# Designing a minibinder for holo-[acyl-carrier-protein] synthase

The target is holo-[acyl-carrier-protein] synthase from Actinomycetota, the enzyme that attaches a phosphopantetheine arm to acyl carrier protein.

Target sequence: MIGIGIDLVDVDRFRNSLLRTPKLKERLFCPEEQKYAELQSDPTERYAARFAAKEAVLKALGLGLGSISFHDIEVVHGVSGEPSLRLHHKAIEIASEAGVEKWLLTLTHTQRTAAAVAVAL

The binder is a 75-residue helical miniprotein.

Starting sequence: SAAEEDERLGRRVARGLRRVYRLLDEARARGDDEAAREIERELAEVKRNSPAMLRRLAKTQRDPELKAVFLRVLS

Predicted starting complex, target first:
Amino acid sequence: MIGIGIDLVDVDRFRNSLLRTPKLKERLFCPEEQKYAELQSDPTERYAARFAAKEAVLKALGLGLGSISFHDIEVVHGVSGEPSLRLHHKAIEIASEAGVEKWLLTLTHTQRTAAAVAVAL
Amino acid sequence: SAAEEDERLGRRVARGLRRVYRLLDEARARGDDEAAREIERELAEVKRNSPAMLRRLAKTQRDPELKAVFLRVLS
């Protein structure tokens, strides 16, 4: 095991952050993540889950907030809807240098809470 | 309902945390002190940052094994 991160996000609090800072959405989320979230009439749960996953990955890599772009940590979905991670640029370089061969991702959300557990193996 | 959703989310979070504890136990068994300390640090951070959420999720769990996982993090 290379690292581990766990993050829990209050959905209503996250909704307020997006409303107060209109450009935050573009700063935190890749275009495909935004496309997936906006399929919902209220996309906030999906955004909060992606934010929790990105925070969990940063923790697993030992990185602080702002050390890399959140676009470098992308949550993707397979055909059956299973979530997984795609790392880019600096994030994939750091993970490779640390010896990460795969990720285990638990990702879940409700109207109130989003949660992520990321394990770097 | 909100309680039913918290119970469902809590089951998934508890199963993820149980996997984390399995990794901690394995790290300790092989003498990997660096991995064990990192896992312990992360569990402590989750407890520090989200204690009310952890308590709320624990309260909704009907499975005593999954509830025990939350209680272990909170201890």

The site consists mainly of β-strands. Target residues I4, I6 and L8 form a hydrophobic strip, near a more polar patch of T108, H109, T110 and T113. The target also presents positive charges at K59, on a helix, and R112, in a loop.

All structures and binding changes here are computed predictions, not laboratory measurements. Each mutant is made from the best design so far, called the incumbent, and compared with it. All substitutions are in the binder.

## E34D

E34, on helix 2, has no lasting contact with the target. Shortening it to aspartate leaves predicted binding essentially unchanged, and the starting design remains the incumbent. D34 makes no stable contact either, so a substitution that preserves the charge probably alters little that the target encounters.

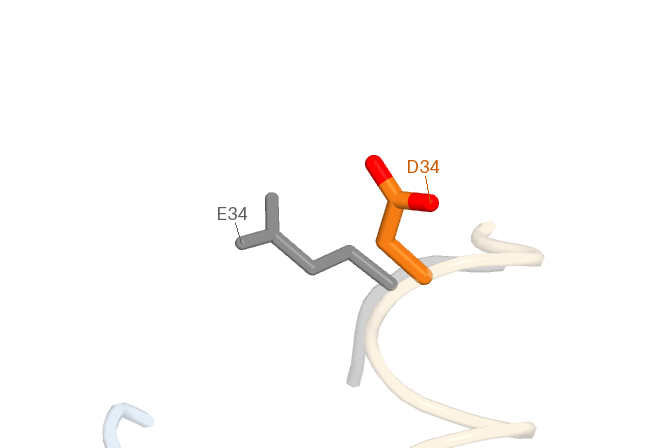
E34D, with the old side chain in gray and the new in orange; target residues, blue in the close-ups, are too distant to appear here. The close-ups each come from a single predicted structure, whose polar contacts are dashed; the description keeps to bonds found in a majority of the models.

## L17D and R56E

L17, on helix 1, rests against target I6. R56, on helix 3, hydrogen-bonds to target T113 and lies against target R112 despite their like charges. With both made acidic, the mutant scores below the incumbent and is discarded.

No reliable bound arrangement emerges. A carboxylate beside the hydrophobic strip plausibly costs more than any attraction between E56 and target R112 returns, but the two effects cannot be separated.

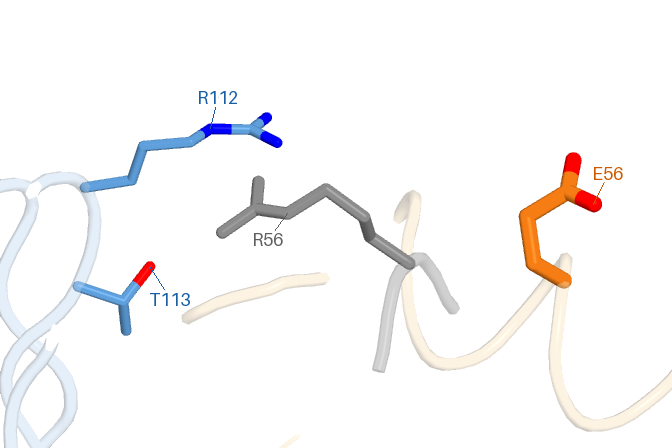
R56E with target R112 and T113, the mutant overlaid on the earlier design's pose.

## A35L

A35, on helix 2, only grazes target M1. When it is enlarged to leucine, predicted binding is reduced, so alanine stays. The mutant's placement on the target is uncertain. Leucine may crowd the target's N-terminus, though there are no dependable contacts to confirm this.

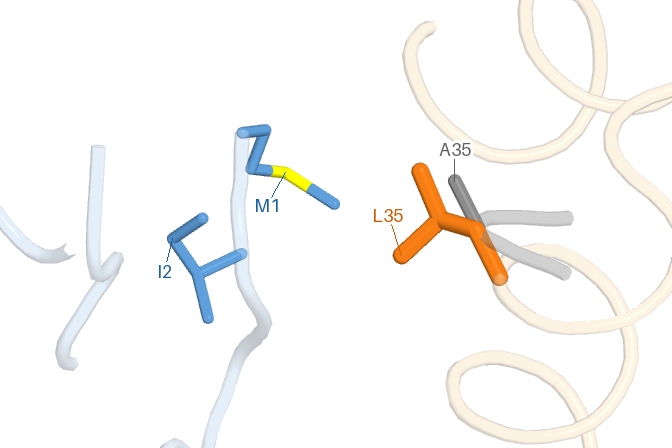
A35L with target M1 and I2.

## R12L

R12, on helix 1, hydrogen-bonds to the backbone of target L107 and leans on T108. The leucine mutant ranks lower and is set aside.

The prediction does not settle on a complex. Leucine is shorter than arginine and its side chain cannot donate a hydrogen bond, so loss of the link to the target strand is a likely cause.

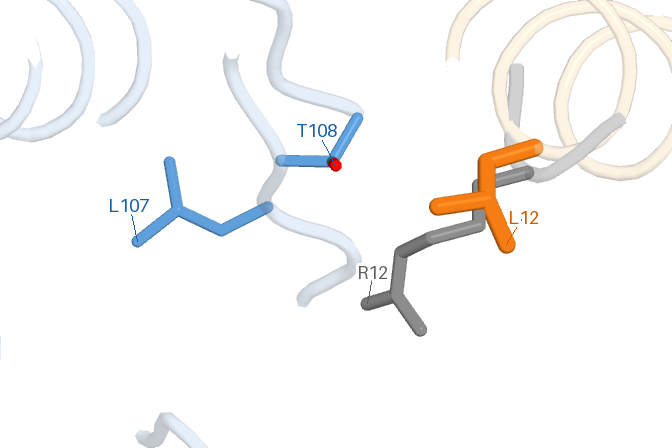
R12L with target L107 and T108.

## R56H

This substitution puts histidine in place of the arginine that touches target R112 and bonds to T113. The mutant ranks about level with the incumbent, which keeps R56.

H56 has no persistent target contact, suggesting that the arginine contributes little on balance. Relief of charge repulsion may offset the lost hydrogen bond.

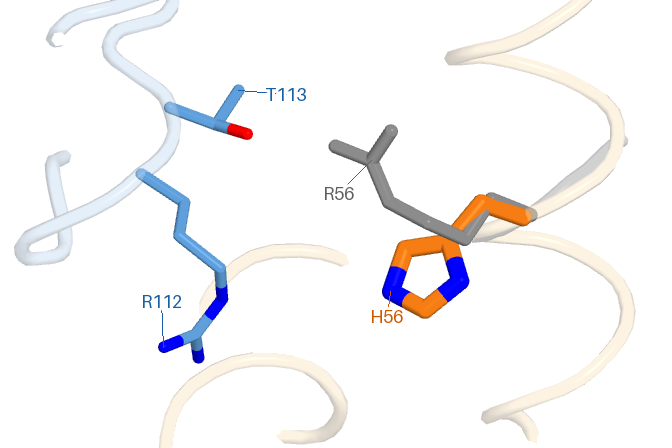
R56H with target R112 and T113.

## E38F and M53K

E38, on helix 2, has only glancing contact with target I2, G3, I4 and A60. M53, on helix 3, lies across target L8 and D10. The double mutant comes out behind in the prediction, and neither substitution is kept.

Its binding geometry is unresolved. Lysine might pair with target D10, but it also brings a charge toward hydrophobic L8, while phenylalanine adds a rigid ring near the target backbone. Either could be responsible.

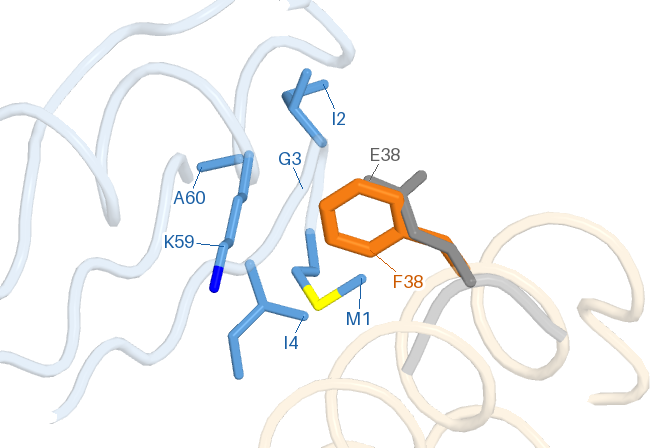
E38F with target M1, I2, G3, I4, K59 and A60, the mutant overlaid on the earlier design's pose.

## E42A

E42, on helix 2, contacts target I4, G5, I6 and K59 and hydrogen-bonds to the I6 backbone. The predicted effect of trimming it to alanine is negative, and glutamate is retained.

The mutant cannot be placed with confidence. A methyl group presumably replaces neither glutamate's reach across the strand nor its polar end near target K59.

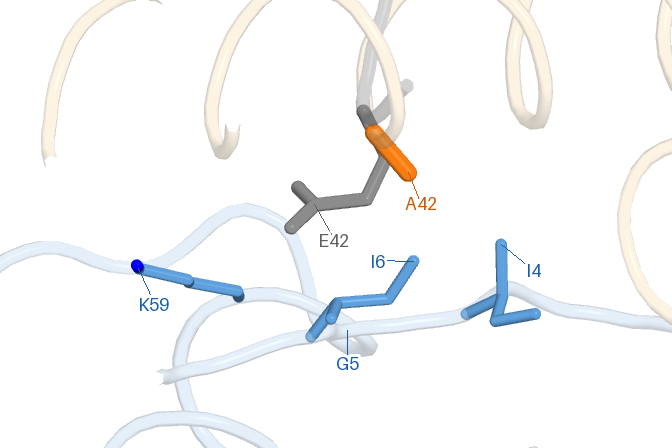
E42A with target I4, G5, I6 and K59.

## L43F

L43, on helix 2, scarcely reaches target I6. With phenylalanine here, the mutant scores above the starting design and becomes the incumbent.

F43 packs against I6, turning a marginal contact into a steady one. The larger ring probably fills space over the hydrophobic strip and shields more of it from water.

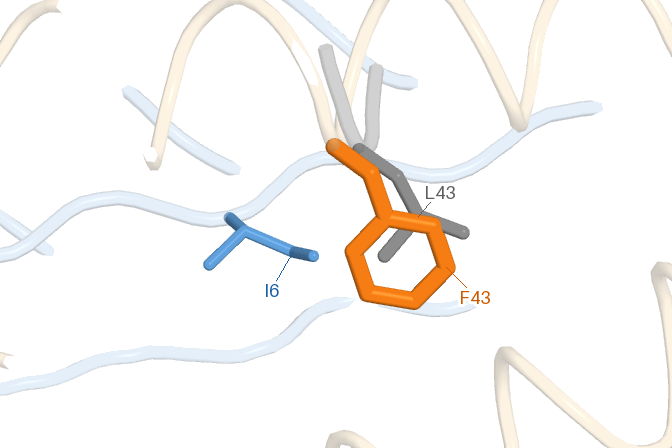
L43F with target I6.

## E5D and L23I

Both positions are on helix 1. In the incumbent, E5 touches target T110, while L23 touches target M1 and V119. With the two conservative substitutions together, predicted binding is improved, and both are carried forward.

D5 still meets T110, and I23 keeps M1 but leaves V119. Elsewhere, binder M53 gains contact with target T113. A subtle reseating of the binder is possible, but these contacts do not clearly explain the gain, and neither substitution can be credited alone.

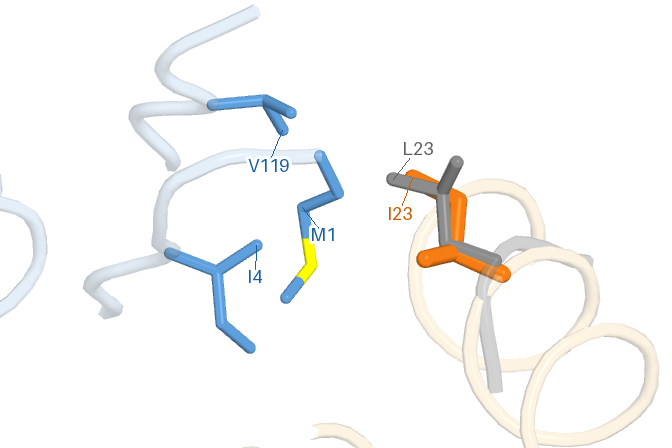
L23I with target M1, I4 and V119.

## F43D and R56L

F43 covers target I6, and R56 bonds to target T113 close to the positive charge of R112. Replacing them with aspartate and leucine gives a mutant that ranks far lower, so the incumbent stands.

No trustworthy complex is predicted. Since position 56 has already tolerated histidine, suspicion falls on D43, which would trade hydrophobic packing for a charge that is costly to bury. A contribution from L56 cannot be excluded.

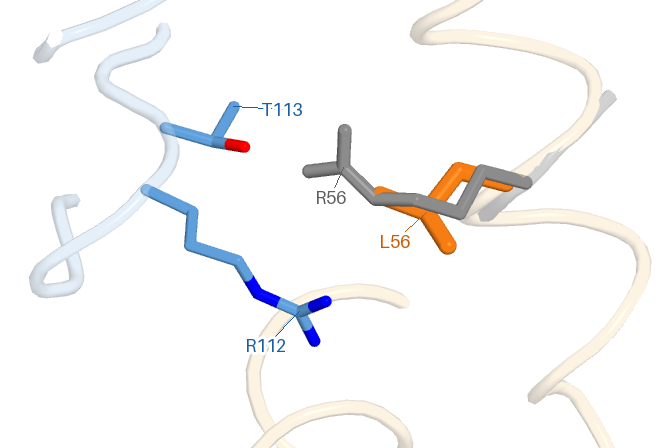
R56L with target R112 and T113, the mutant overlaid on the earlier design's pose.

## E38R

In the incumbent, E38 merely brushes target M1, I2, G3 and A60. Arginine lengthens the side chain and reverses its charge. This mutant comes out far ahead in the prediction and takes over as the incumbent.

R38 hydrogen-bonds to the backbone of target I2. Arginine can donate to a backbone carbonyl, which a charged glutamate cannot, and this probably secures the start of the target chain. Nearby contacts also change: binder I23 moves from target M1 to I2, binder I39 leaves M1, and binder E42 loses a salt bridge to target K59. The new arrangement apparently outweighs those losses.

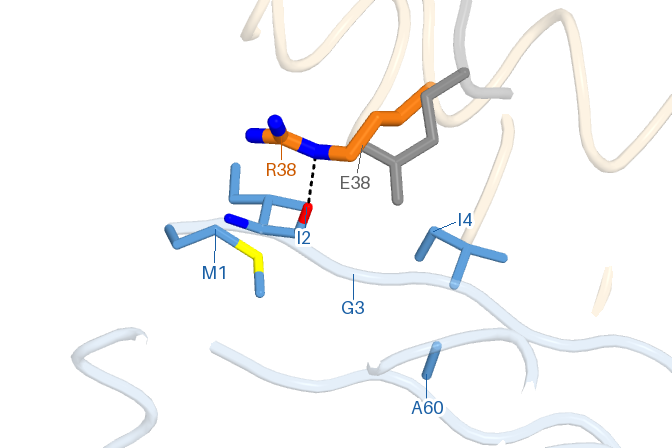
E38R with target M1, I2, G3, I4 and A60.

## I23N

I23 now rests on target I2. Asparagine is similar in size but polar. The predicted effect is strongly negative, and isoleucine stays.

N23 contacts target M1 and I4, and binder R19 moves from target L104 to I4. Binder V13 and M53 pick up target L8 and T113, respectively, but R38 loses its backbone hydrogen bond and I39 loses its contact with target I4. A hydrophobic residue at position 23 may therefore help hold the target's N-terminus where R38 can reach it.

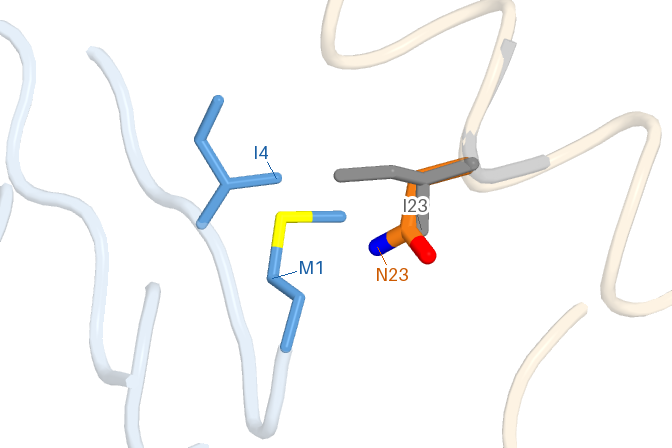
I23N with target M1 and I4, the old binder overlaid on the new pose.

## D5L

D5 sits against target T110, near the beginning of helix 1. Exchanging it for leucine has a roughly neutral predicted effect, and the substitution is not adopted.

L5 reaches target T110, Q111 and R112. Binder A2 also gains contact with R112, and binder M53 with target T113. These additions may be too peripheral to matter: a broader contact surface need not improve predicted binding.

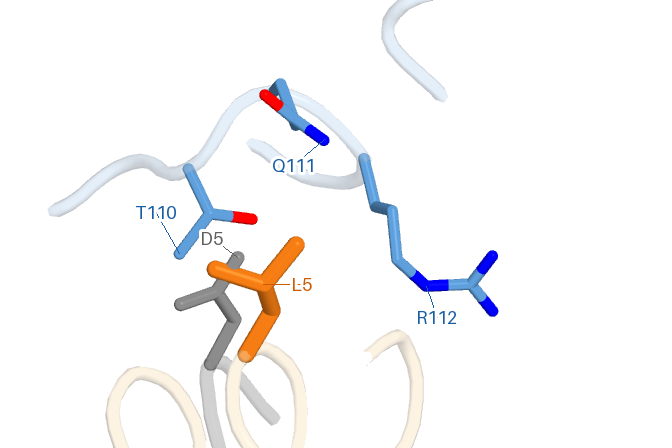
D5L with target T110, Q111 and R112.

## L9Q

L9, on helix 1, nestles among target T108, H109, T110 and T113. The glutamine mutant scores far below the incumbent and is dropped.

It has no well-defined position on the target. Although this patch is polar, threonine methyl groups and the histidine ring offer surfaces for nonpolar packing. Leucine probably exploits such surfaces, whereas a buried amide would need well-placed hydrogen-bond partners.

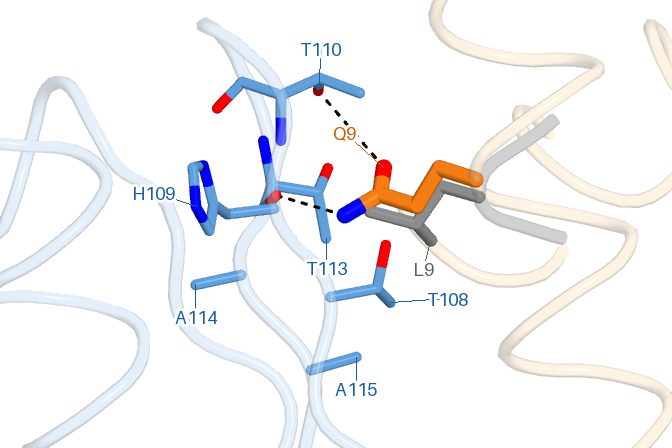
L9Q with target T108, H109, T110, T113, A114 and A115.

## E42H

In the incumbent, E42 lies against target I4 and K59. With histidine in its place, predicted binding is greatly reduced, so glutamate remains.

The binder shifts, and H42 contacts target M1 through I4, hydrogen-bonding to the I2 backbone. R38 loses its own bond to that residue, I23 parts from it too, and binder L17 leaves target I6. A new salt bridge from binder D5 to target R112, and packing of binder V13 and V20 on target V117 and M1, do not compensate. Together with E42A, this suggests that glutamate's shape and charge help keep helix 2 aligned on the site.

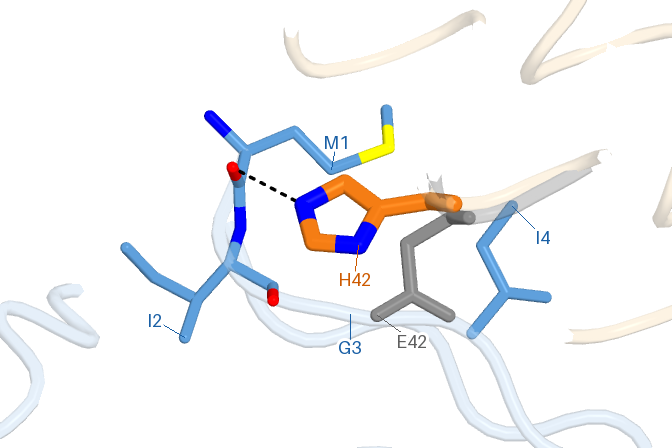
E42H with target M1, I2, G3 and I4, the old binder overlaid on the new pose.

## D5N

D5 touches target T110, and asparagine preserves its shape while removing its charge. Predicted binding is about unchanged, and the incumbent keeps aspartate.

N5 maintains the T110 contact, while binder M53 gains target T113. As with leucine, the result implies that position 5 does not need a negative charge.

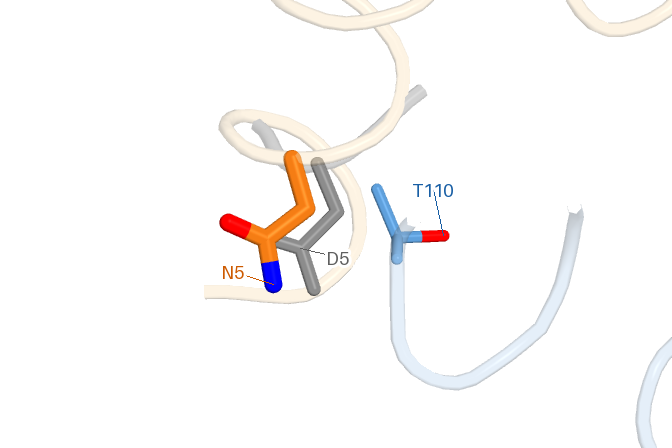
D5N with target T110.

## The resulting design

The best design carries E5D, L23I, E38R and L43F. It ranks far higher than the starting design, and its interface is predicted with confidence.

Final sequence: SAAEDDERLGRRVARGLRRVYRILDEARARGDDEAARRIEREFAEVKRNSPAMLRRLAKTQRDPELKAVFLRVLS

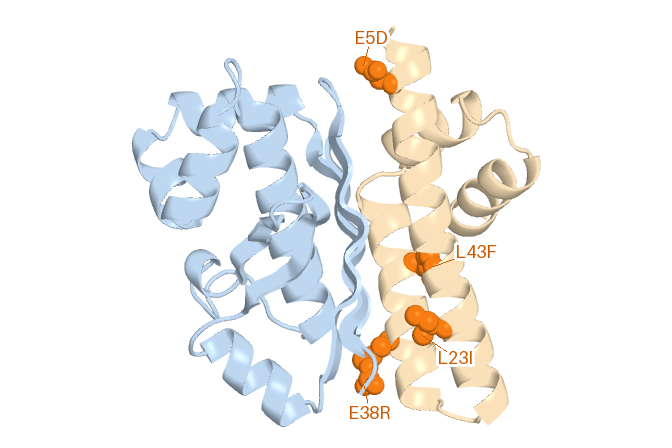
The whole final complex, with the target in pale blue, the binder in pale orange and side chains that differ from the start as orange spheres.

## What this target wants from a binder

The predictions favor hydrophobic cover along the target's N-terminal segment. Binder I23 and A35 meet target I2; V20 and I39 meet I4; L17, F43 and V46 meet I6; and M53 and L54 meet L8. Phenylalanine is preferred to leucine at binder position 43, but position 35 does better with alanine than with leucine. On the target's threonine-rich patch, binder position 9 favors leucine over glutamine.

The favored polar residues on the binder are R38, which bonds to the target backbone at I2, E42 beside target I4 and K59, and R12 against target T108. The initial backbone hydrogen bonds of R12 and E42 are absent from the final model, so their packing may matter as well. Binder positions 5, 34 and 56 tolerate the single substitutions tried.

The predictions argue against polar amides at binder positions 9 and 23, and against giving up R12 or E42. Charges facing the hydrophobic strip, at positions 17, 43 and 53, also appear unfavorable, although that evidence comes only from double mutants.